Substitutions in a minibinder against an anti-sigma factor antagonist

The site on this anti-sigma factor antagonist posed a problem of mixed chemistry. Its largely helical surface set leucine, isoleucine and valine beside polar and charged groups, so a binder had to cover greasy side chains while accommodating neighbours that interact well with water.

Target sequence: MDRQHIGSAQPARLRVEVRTVDGRSELLIPVGELDHHTAELLRAPLDSALDAGRSRLVVDCSGLGFCDSTGLNVLLGARLRADAAGGGVHLVAMRPAVARVFHITGAEAVFTLHDTLGTALPG

Starting minibinder, 63 residues: QFFSFGLSSPERRVMERRARRIVRRIKYYKERGDKEGLKKLVKKVVRENPELYQYVSYILLNQ

Predicted starting complex, target first:
Amino acid sequence: MDRQHIGSAQPARLRVEVRTVDGRSELLIPVGELDHHTAELLRAPLDSALDAGRSRLVVDCSGLGFCDSTGLNVLLGARLRADAAGGGVHLVAMRPAVARVFHITGAEAVFTLHDTLGTALPG
Amino acid sequence: QFFSFGLSSPERRVMERRARRIVRRIKYYKERGDKEGLKKLVKKVVRENPELYQYVSYILLNQ
Repeated sequence: MDRQHIGSAQPARLRVEVRTVDGRSELLIPVGELDHHTAELLRAPLDSALDAGRSRLVVDCSGLGFCDSTGLNVLLGARLRADAAGGGVHLVAMRPAVARVFHITGAEAVFTLHDTLGTALPG
Repeated sequence: QFFSFGLSSPERRVMERRARRIVRRIKYYKERGDKEGLKKLVKKVVRENPELYQYVSYILLNQ
């Protein structure tokens, strides 16, 4: 059922799977559309990981079909916090439409980008 | 009209003007292929004023 309720009942257009990789690293797997309506669904687990002391955040974007400026800024907020804690944000397997958003805004310059999950995970 | 972040109309207008100056600088660096200048600028804005960067990214994506 819908976890988000605004005016009319709508199914969630984003879901996020979270896996702890090790004591410093967390993997987040958003699937769907990341925009103003759904941004909190990714922001909350990113914040939770950071609050738990996991400063190396890996976001598997292979299931992410859309990202607007609000979604981009959720990721930038996480990067800011992760950097301050000595870690960072790694973005993996972005689809062309999402990668274009990062390119147009210049945001690709401030993230560590990977084609595959294997290069983004520790070890 | 740019969406509000809880700012009054005059404060929003100031933020929009600041954001448009940053957009021009981003376009300048991109036009010249100056990746280091772009990286430094984006990192500085994101670190110092993430709300300003929200305006910047919105403008760039809606032009």

All structures and changes in binding came from computational prediction, and none was measured at the bench. The binder met the target mainly through its second and third helices. Below, residues numbered above 63 belong to the target and the rest to the binder. Each round was built on and compared with the incumbent, the best design up to that point.

Round 1 combined K30L, R47W and S57N, and the modelled interface deteriorated sharply. In the first helix, Lys30 had hydrogen bonded to the target backbone at His103 and Ile104, whereas leucine merely rested on Ile104. Trp47 found no stable partner where arginine had grazed Leu80. Asn57 kept serine's contacts with Asn73 and Thr105 and added Leu72. The lost backbone bonds were a plausible cost, though no substitution was isolated.

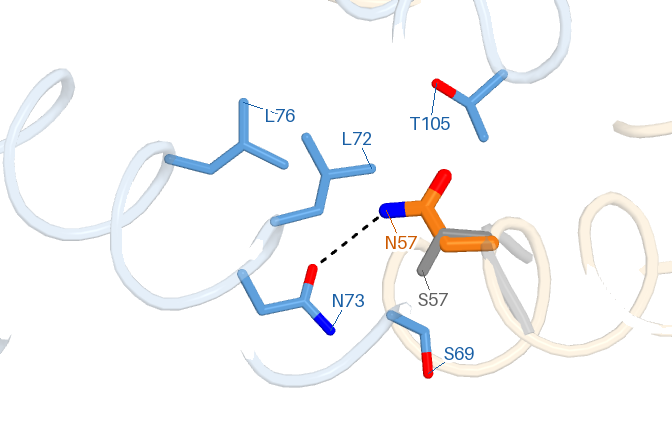
S57N near target Leu72, Asn73 and Thr105, with the old side chain gray, the new one orange and target residues blue. Throughout, dashed lines are the polar contacts of just the one model drawn; a bond that most other predictions lack is treated as absent in the text.

In round 2, V46I, Q54H and L61E were together predicted to weaken binding. Ile46 added a contact with Val110, and His54 stayed against Asn73. The larger change lay in the third helix, where Leu61 had covered target Val101, Ile104 and Thr105. Glutamate left that patch and hydrogen bonded to Ser69 beside Asp68, probably trading hydrophobic burial for charge repulsion.

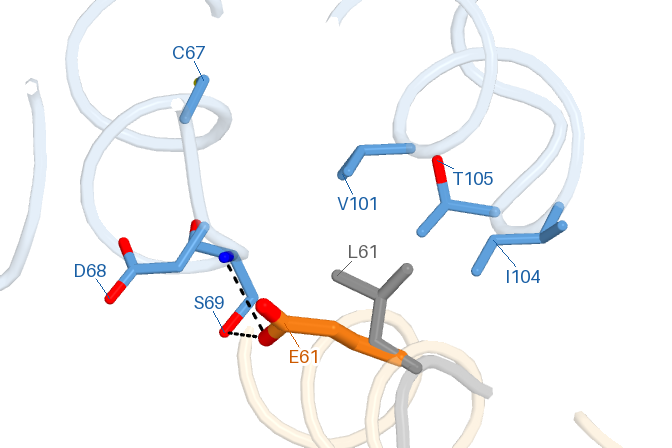
L61E with target Asp68, Ser69, Val101 and Ile104.

Round 3 tried K39F, which was predicted to be very harmful. Lys39, in the second helix, had lain against target Ala109. The variant could not be placed reliably, so a poor fit for the rigid ring remained conjecture.

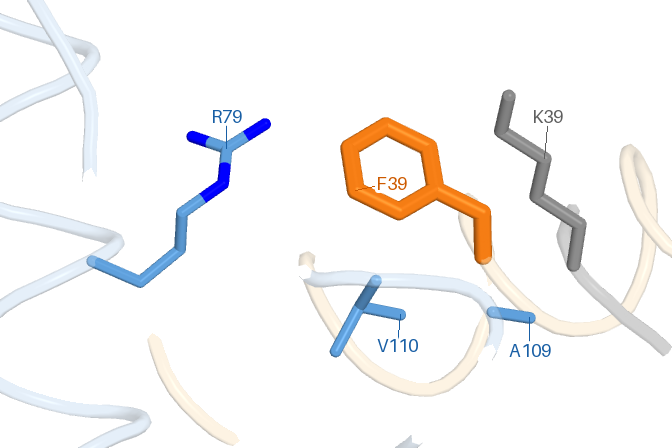
K39F with target Ala109 and Val110.

K30F, K43Y and Y53F, in round 4, left the modelled interaction about as strong as before and were not kept. Phe30 and Phe53 lay against the target but gave up their predecessors' hydrogen bonds to its backbone. Tyr43 removed a positive charge beside target Arg79 and hydrogen bonded to Asp83. These effects may have cancelled, or each may have been small.

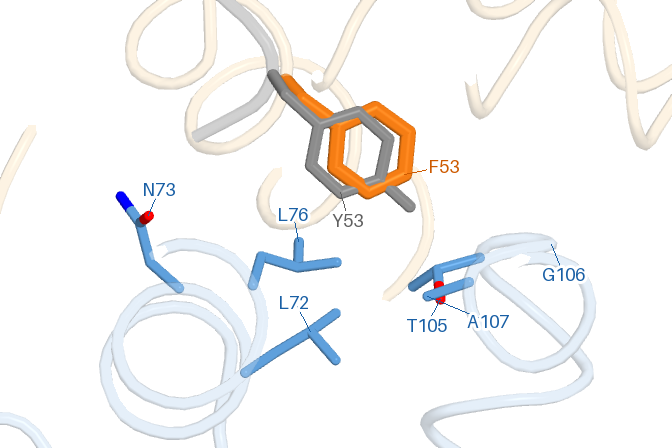
Y53F with target Leu76, Thr105 and Ala107.

Round 5 made K39M and was predicted to diminish binding. Methionine touched target Ala109 just as lysine had, so the contacts did not explain the loss.

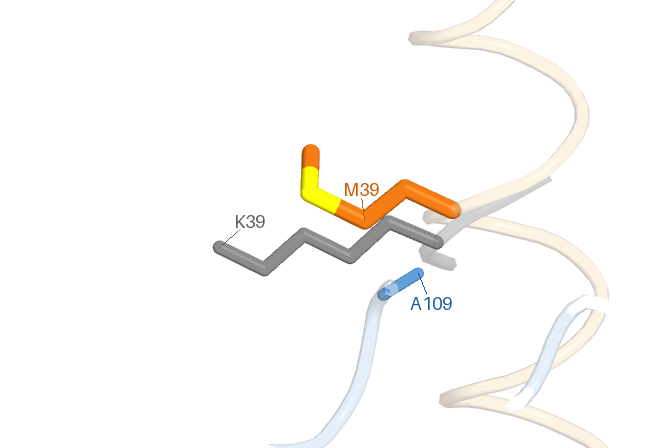
K39M beside target Ala109.

With S57L in round 6, the modelled interaction became much weaker. Ser57, in the third helix, had touched target Thr105 and hydrogen bonded to Asn73. Leucine added Ser69 and Leu72 but could not make that bond. Asparagine had kept the bond in a design that also fared badly, so bulk was a possible common cause.

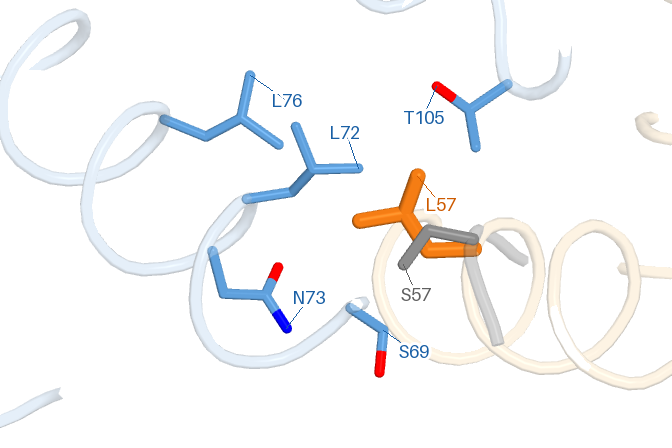
S57L among target Ser69, Leu72, Asn73 and Thr105.

Round 7 brought K30M, Y53L and L60V, a set predicted to weaken binding greatly. It removed the groups through which Lys30 and Tyr53 bonded to the target backbone and shortened the side chain at position 60, next to Thr105. No dependable arrangement emerged to show which mattered.

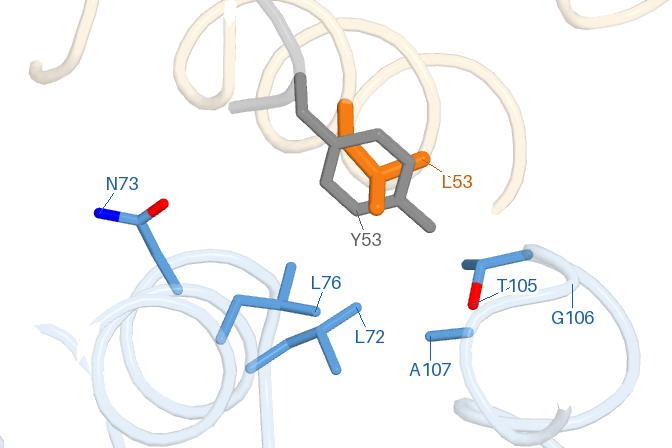
Y53L with target Leu76 and Thr105.

L61F, in round 8, was predicted to be harmful. The ring kept target Val101 but lay toward Phe66 and Asp68, losing leucine's contacts with Ser69, Ile104 and Thr105. This patch apparently needed a suitable shape as well as a hydrophobic partner.

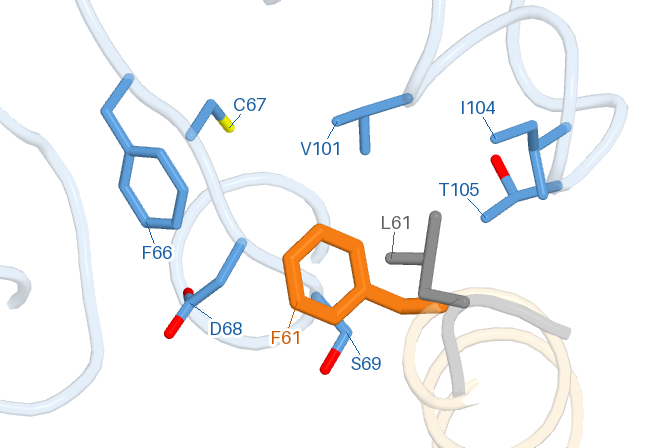
L61F with target Phe66, Asp68, Val101 and Ile104.

Round 9 joined K30D, K39L and V46M, and predicted binding fell steeply. Aspartate could not donate the hydrogen bonds that Lys30 had made to the target backbone. Without a trustworthy model of the complex, however, the blame could not be divided.

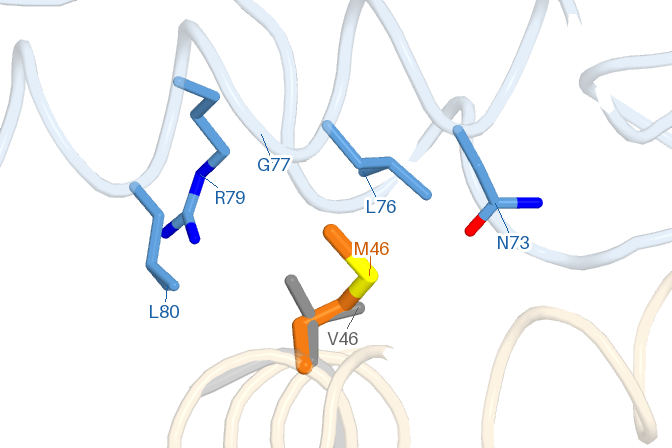
V46M near target Leu76, Arg79 and Leu80, with the variant laid onto the earlier design's pose.

Round 10 tested K43Y alone, which was predicted to be harmless but brought no gain and was dropped. Tyrosine replaced the like charge near target Arg79 with packing and again bonded to Asp83, while losing lysine's contact with Val110. Relieving the repulsion in this way was evidently insufficient.

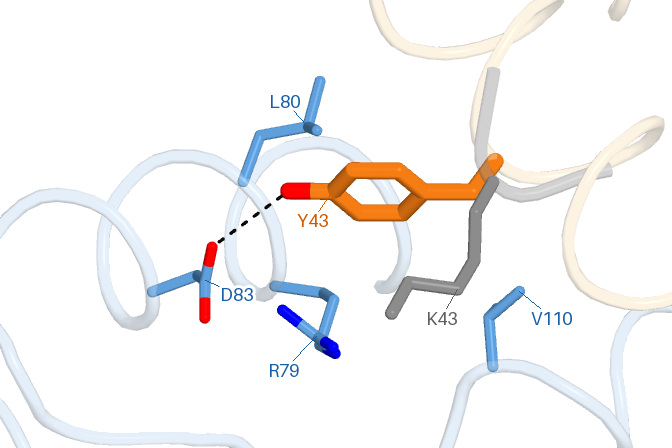
K43Y with target Arg79, Asp83 and Val110.

After Q54N in round 11, the modelled interface deteriorated. Both amides lay against target Asn73 from the third helix. Asparagine's shorter reach may have mattered, but the contacts showed no difference.

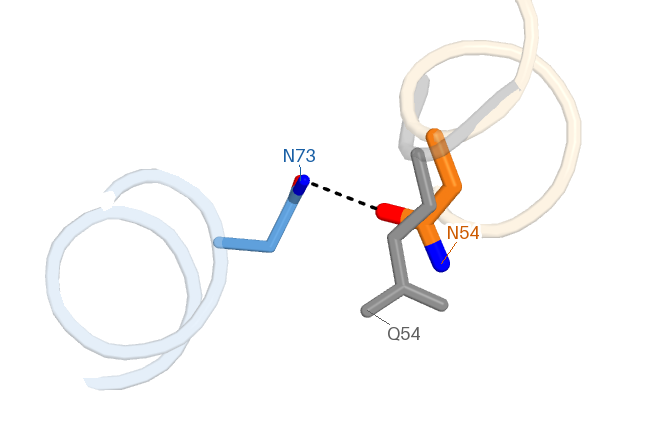
Q54N beside target Asn73.

Round 12 combined K39V, V46M and R47W, all in the second helix, and was predicted to diminish binding severely. Val39 still met target Ala109, Met46 exchanged Leu80 for Val110, and Trp47 settled against Leu80. Binder Ser57 also lost Thr105, suggesting that the added bulk disturbed the seating of the neighbouring helix.

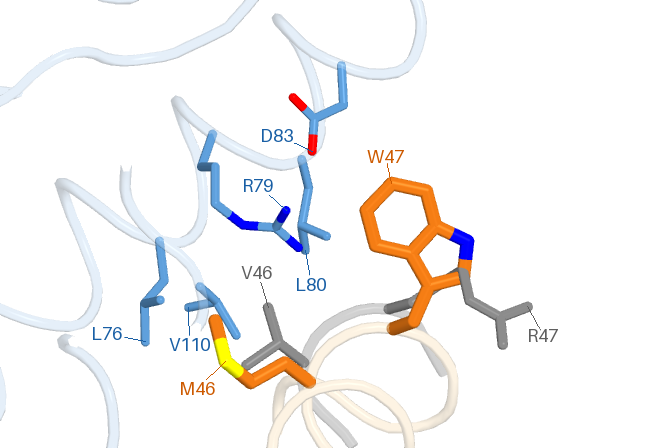
V46M and R47W with target Leu76, Leu80 and Val110.

In round 13, L60Q made the modelled interaction weaker. Glutamine kept leucine's contact with target Thr105 and added a hydrogen bond to the Ile104 backbone. That bond perhaps failed to repay the cost of taking an amide out of water.

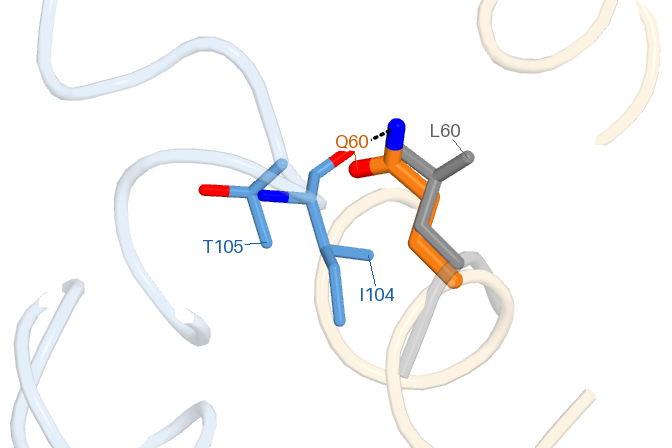
L60Q with target Ile104 and Thr105.

Round 14 made V46S, which was predicted to strengthen binding. Valine had lain on target Leu76 and Leu80, while serine kept Leu76 and hydrogen bonded to Arg79. Binder Gln54 also gained contact with Ser69 and a hydrogen bond to Thr70, so the smaller side chain may have let the helices sit more favorably. This variant replaced the starting design as the incumbent.

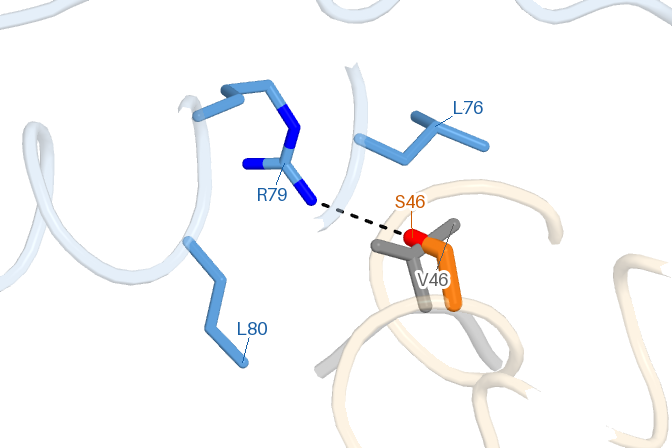
V46S with target Leu76, Arg79 and Leu80.

L60I, in round 15, left predicted binding essentially unchanged and was not retained. Isoleucine kept target Thr105 and added Ile104, while binder Lys30 lost its bond to the Ile104 backbone and gained one to His103. Either aliphatic isomer seemed acceptable here.

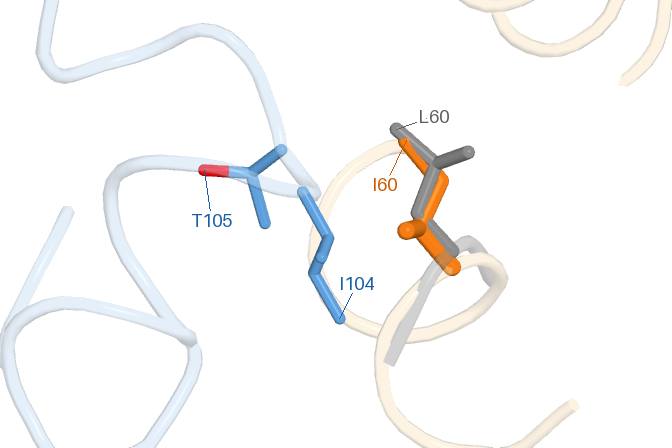
L60I with target Ile104 and Thr105.

Round 16 introduced Q54E, and the modelled interface improved. Glutamate preserved glutamine's reach and its hydrogen bonds to target Thr70 and Asn73. It also added packing against Thr70, as binder Lys30 did against His103. A carboxylate may have accepted those bonds more effectively than an amide. The incumbent now carried V46S and Q54E.

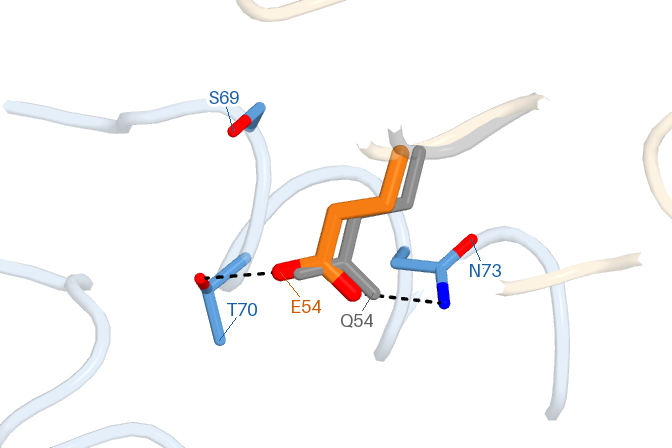
Q54E with target Ser69, Thr70 and Asn73.

S57A, in round 17, was predicted to be neutral, and serine stayed. In this incumbent Ser57 no longer bonded to target Asn73, and alanine reproduced its contacts with Ser69 and Thr105. Small size seemed to matter more than the hydroxyl.

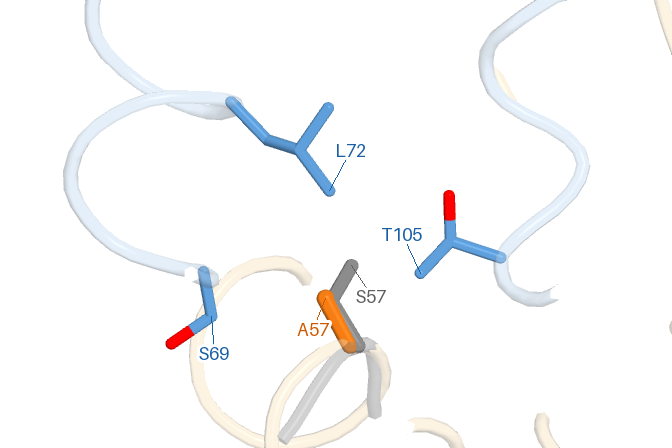
S57A with target Ser69, Leu72 and Thr105.

Round 18 combined K39A, K43D and Y53M, which together were predicted to boost binding. Asp43 gave up Val110 but formed a salt bridge with target Arg79, where lysine had placed a like charge. Ala39 kept Ala109, and Met53 kept Leu76 without tyrosine's bond to the Thr105 backbone. Binder Ser57 lost its contact with Thr105. The charge reversal was an attractive explanation, but it was never tested alone. All three substitutions were kept.

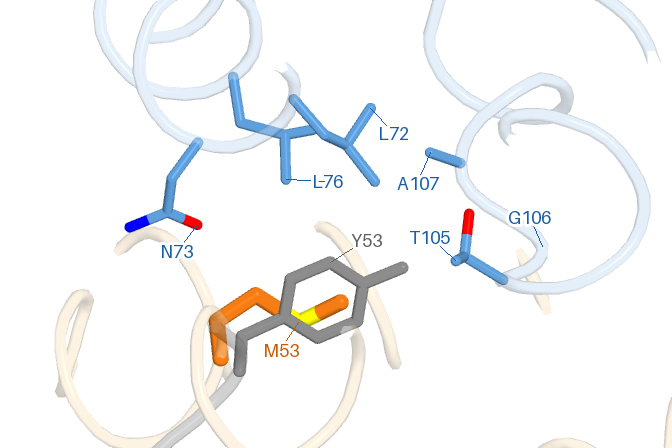
Y53M with target Leu76 and Thr105.

The best design overall carried K39A, K43D, V46S, Y53M and Q54E. Its interface was modelled with confidence, and its predicted binding was far stronger than that of the starting design.

Final sequence: QFFSFGLSSPERRVMERRARRIVRRIKYYKERGDKEGLAKLVDKVSRENPELMEYVSYILLNQ

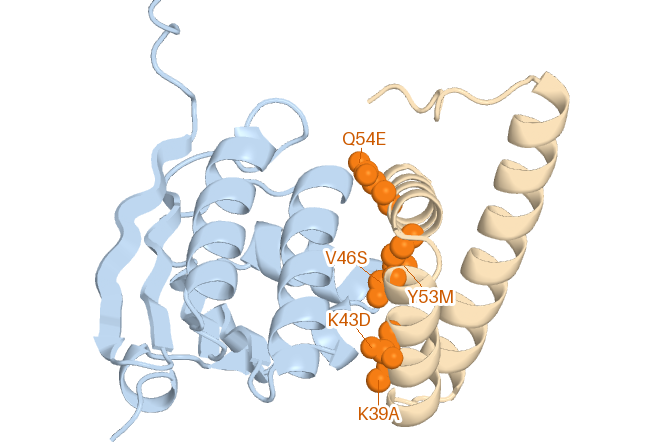
The final complex, with the target pale blue, the binder pale orange and side chains that differ from the start as orange spheres.

Against this target, the predictions favored aliphatic cover for the patch around Ile104 and Thr105, with leucine at binder position 61 and leucine or isoleucine at 60. Met53 on target Leu76, Val42 on Val110, and Leu38 and Ala39 on Ala109 extended the nonpolar contact. Polar target groups were best served by Glu54, facing Ser69, Thr70 and Asn73, and, within its combination, by Asp43 opposite Arg79. Lys30 bonded to the target backbone, although phenylalanine was tolerated there in one set. Small side chains were favored at 57, either serine or alanine, and at 46, where serine stayed on Leu76 even though its bond to Arg79 was absent from the final model.

The predictions argued against phenylalanine or methionine at 39, the shorter amide at 54, leucine at 57, glutamine at 60 and phenylalanine at 61. Less certainly, since these came only in combinations, they disfavored larger residues at 46, tryptophan at 47 and an acid at 61 beside target Asp68.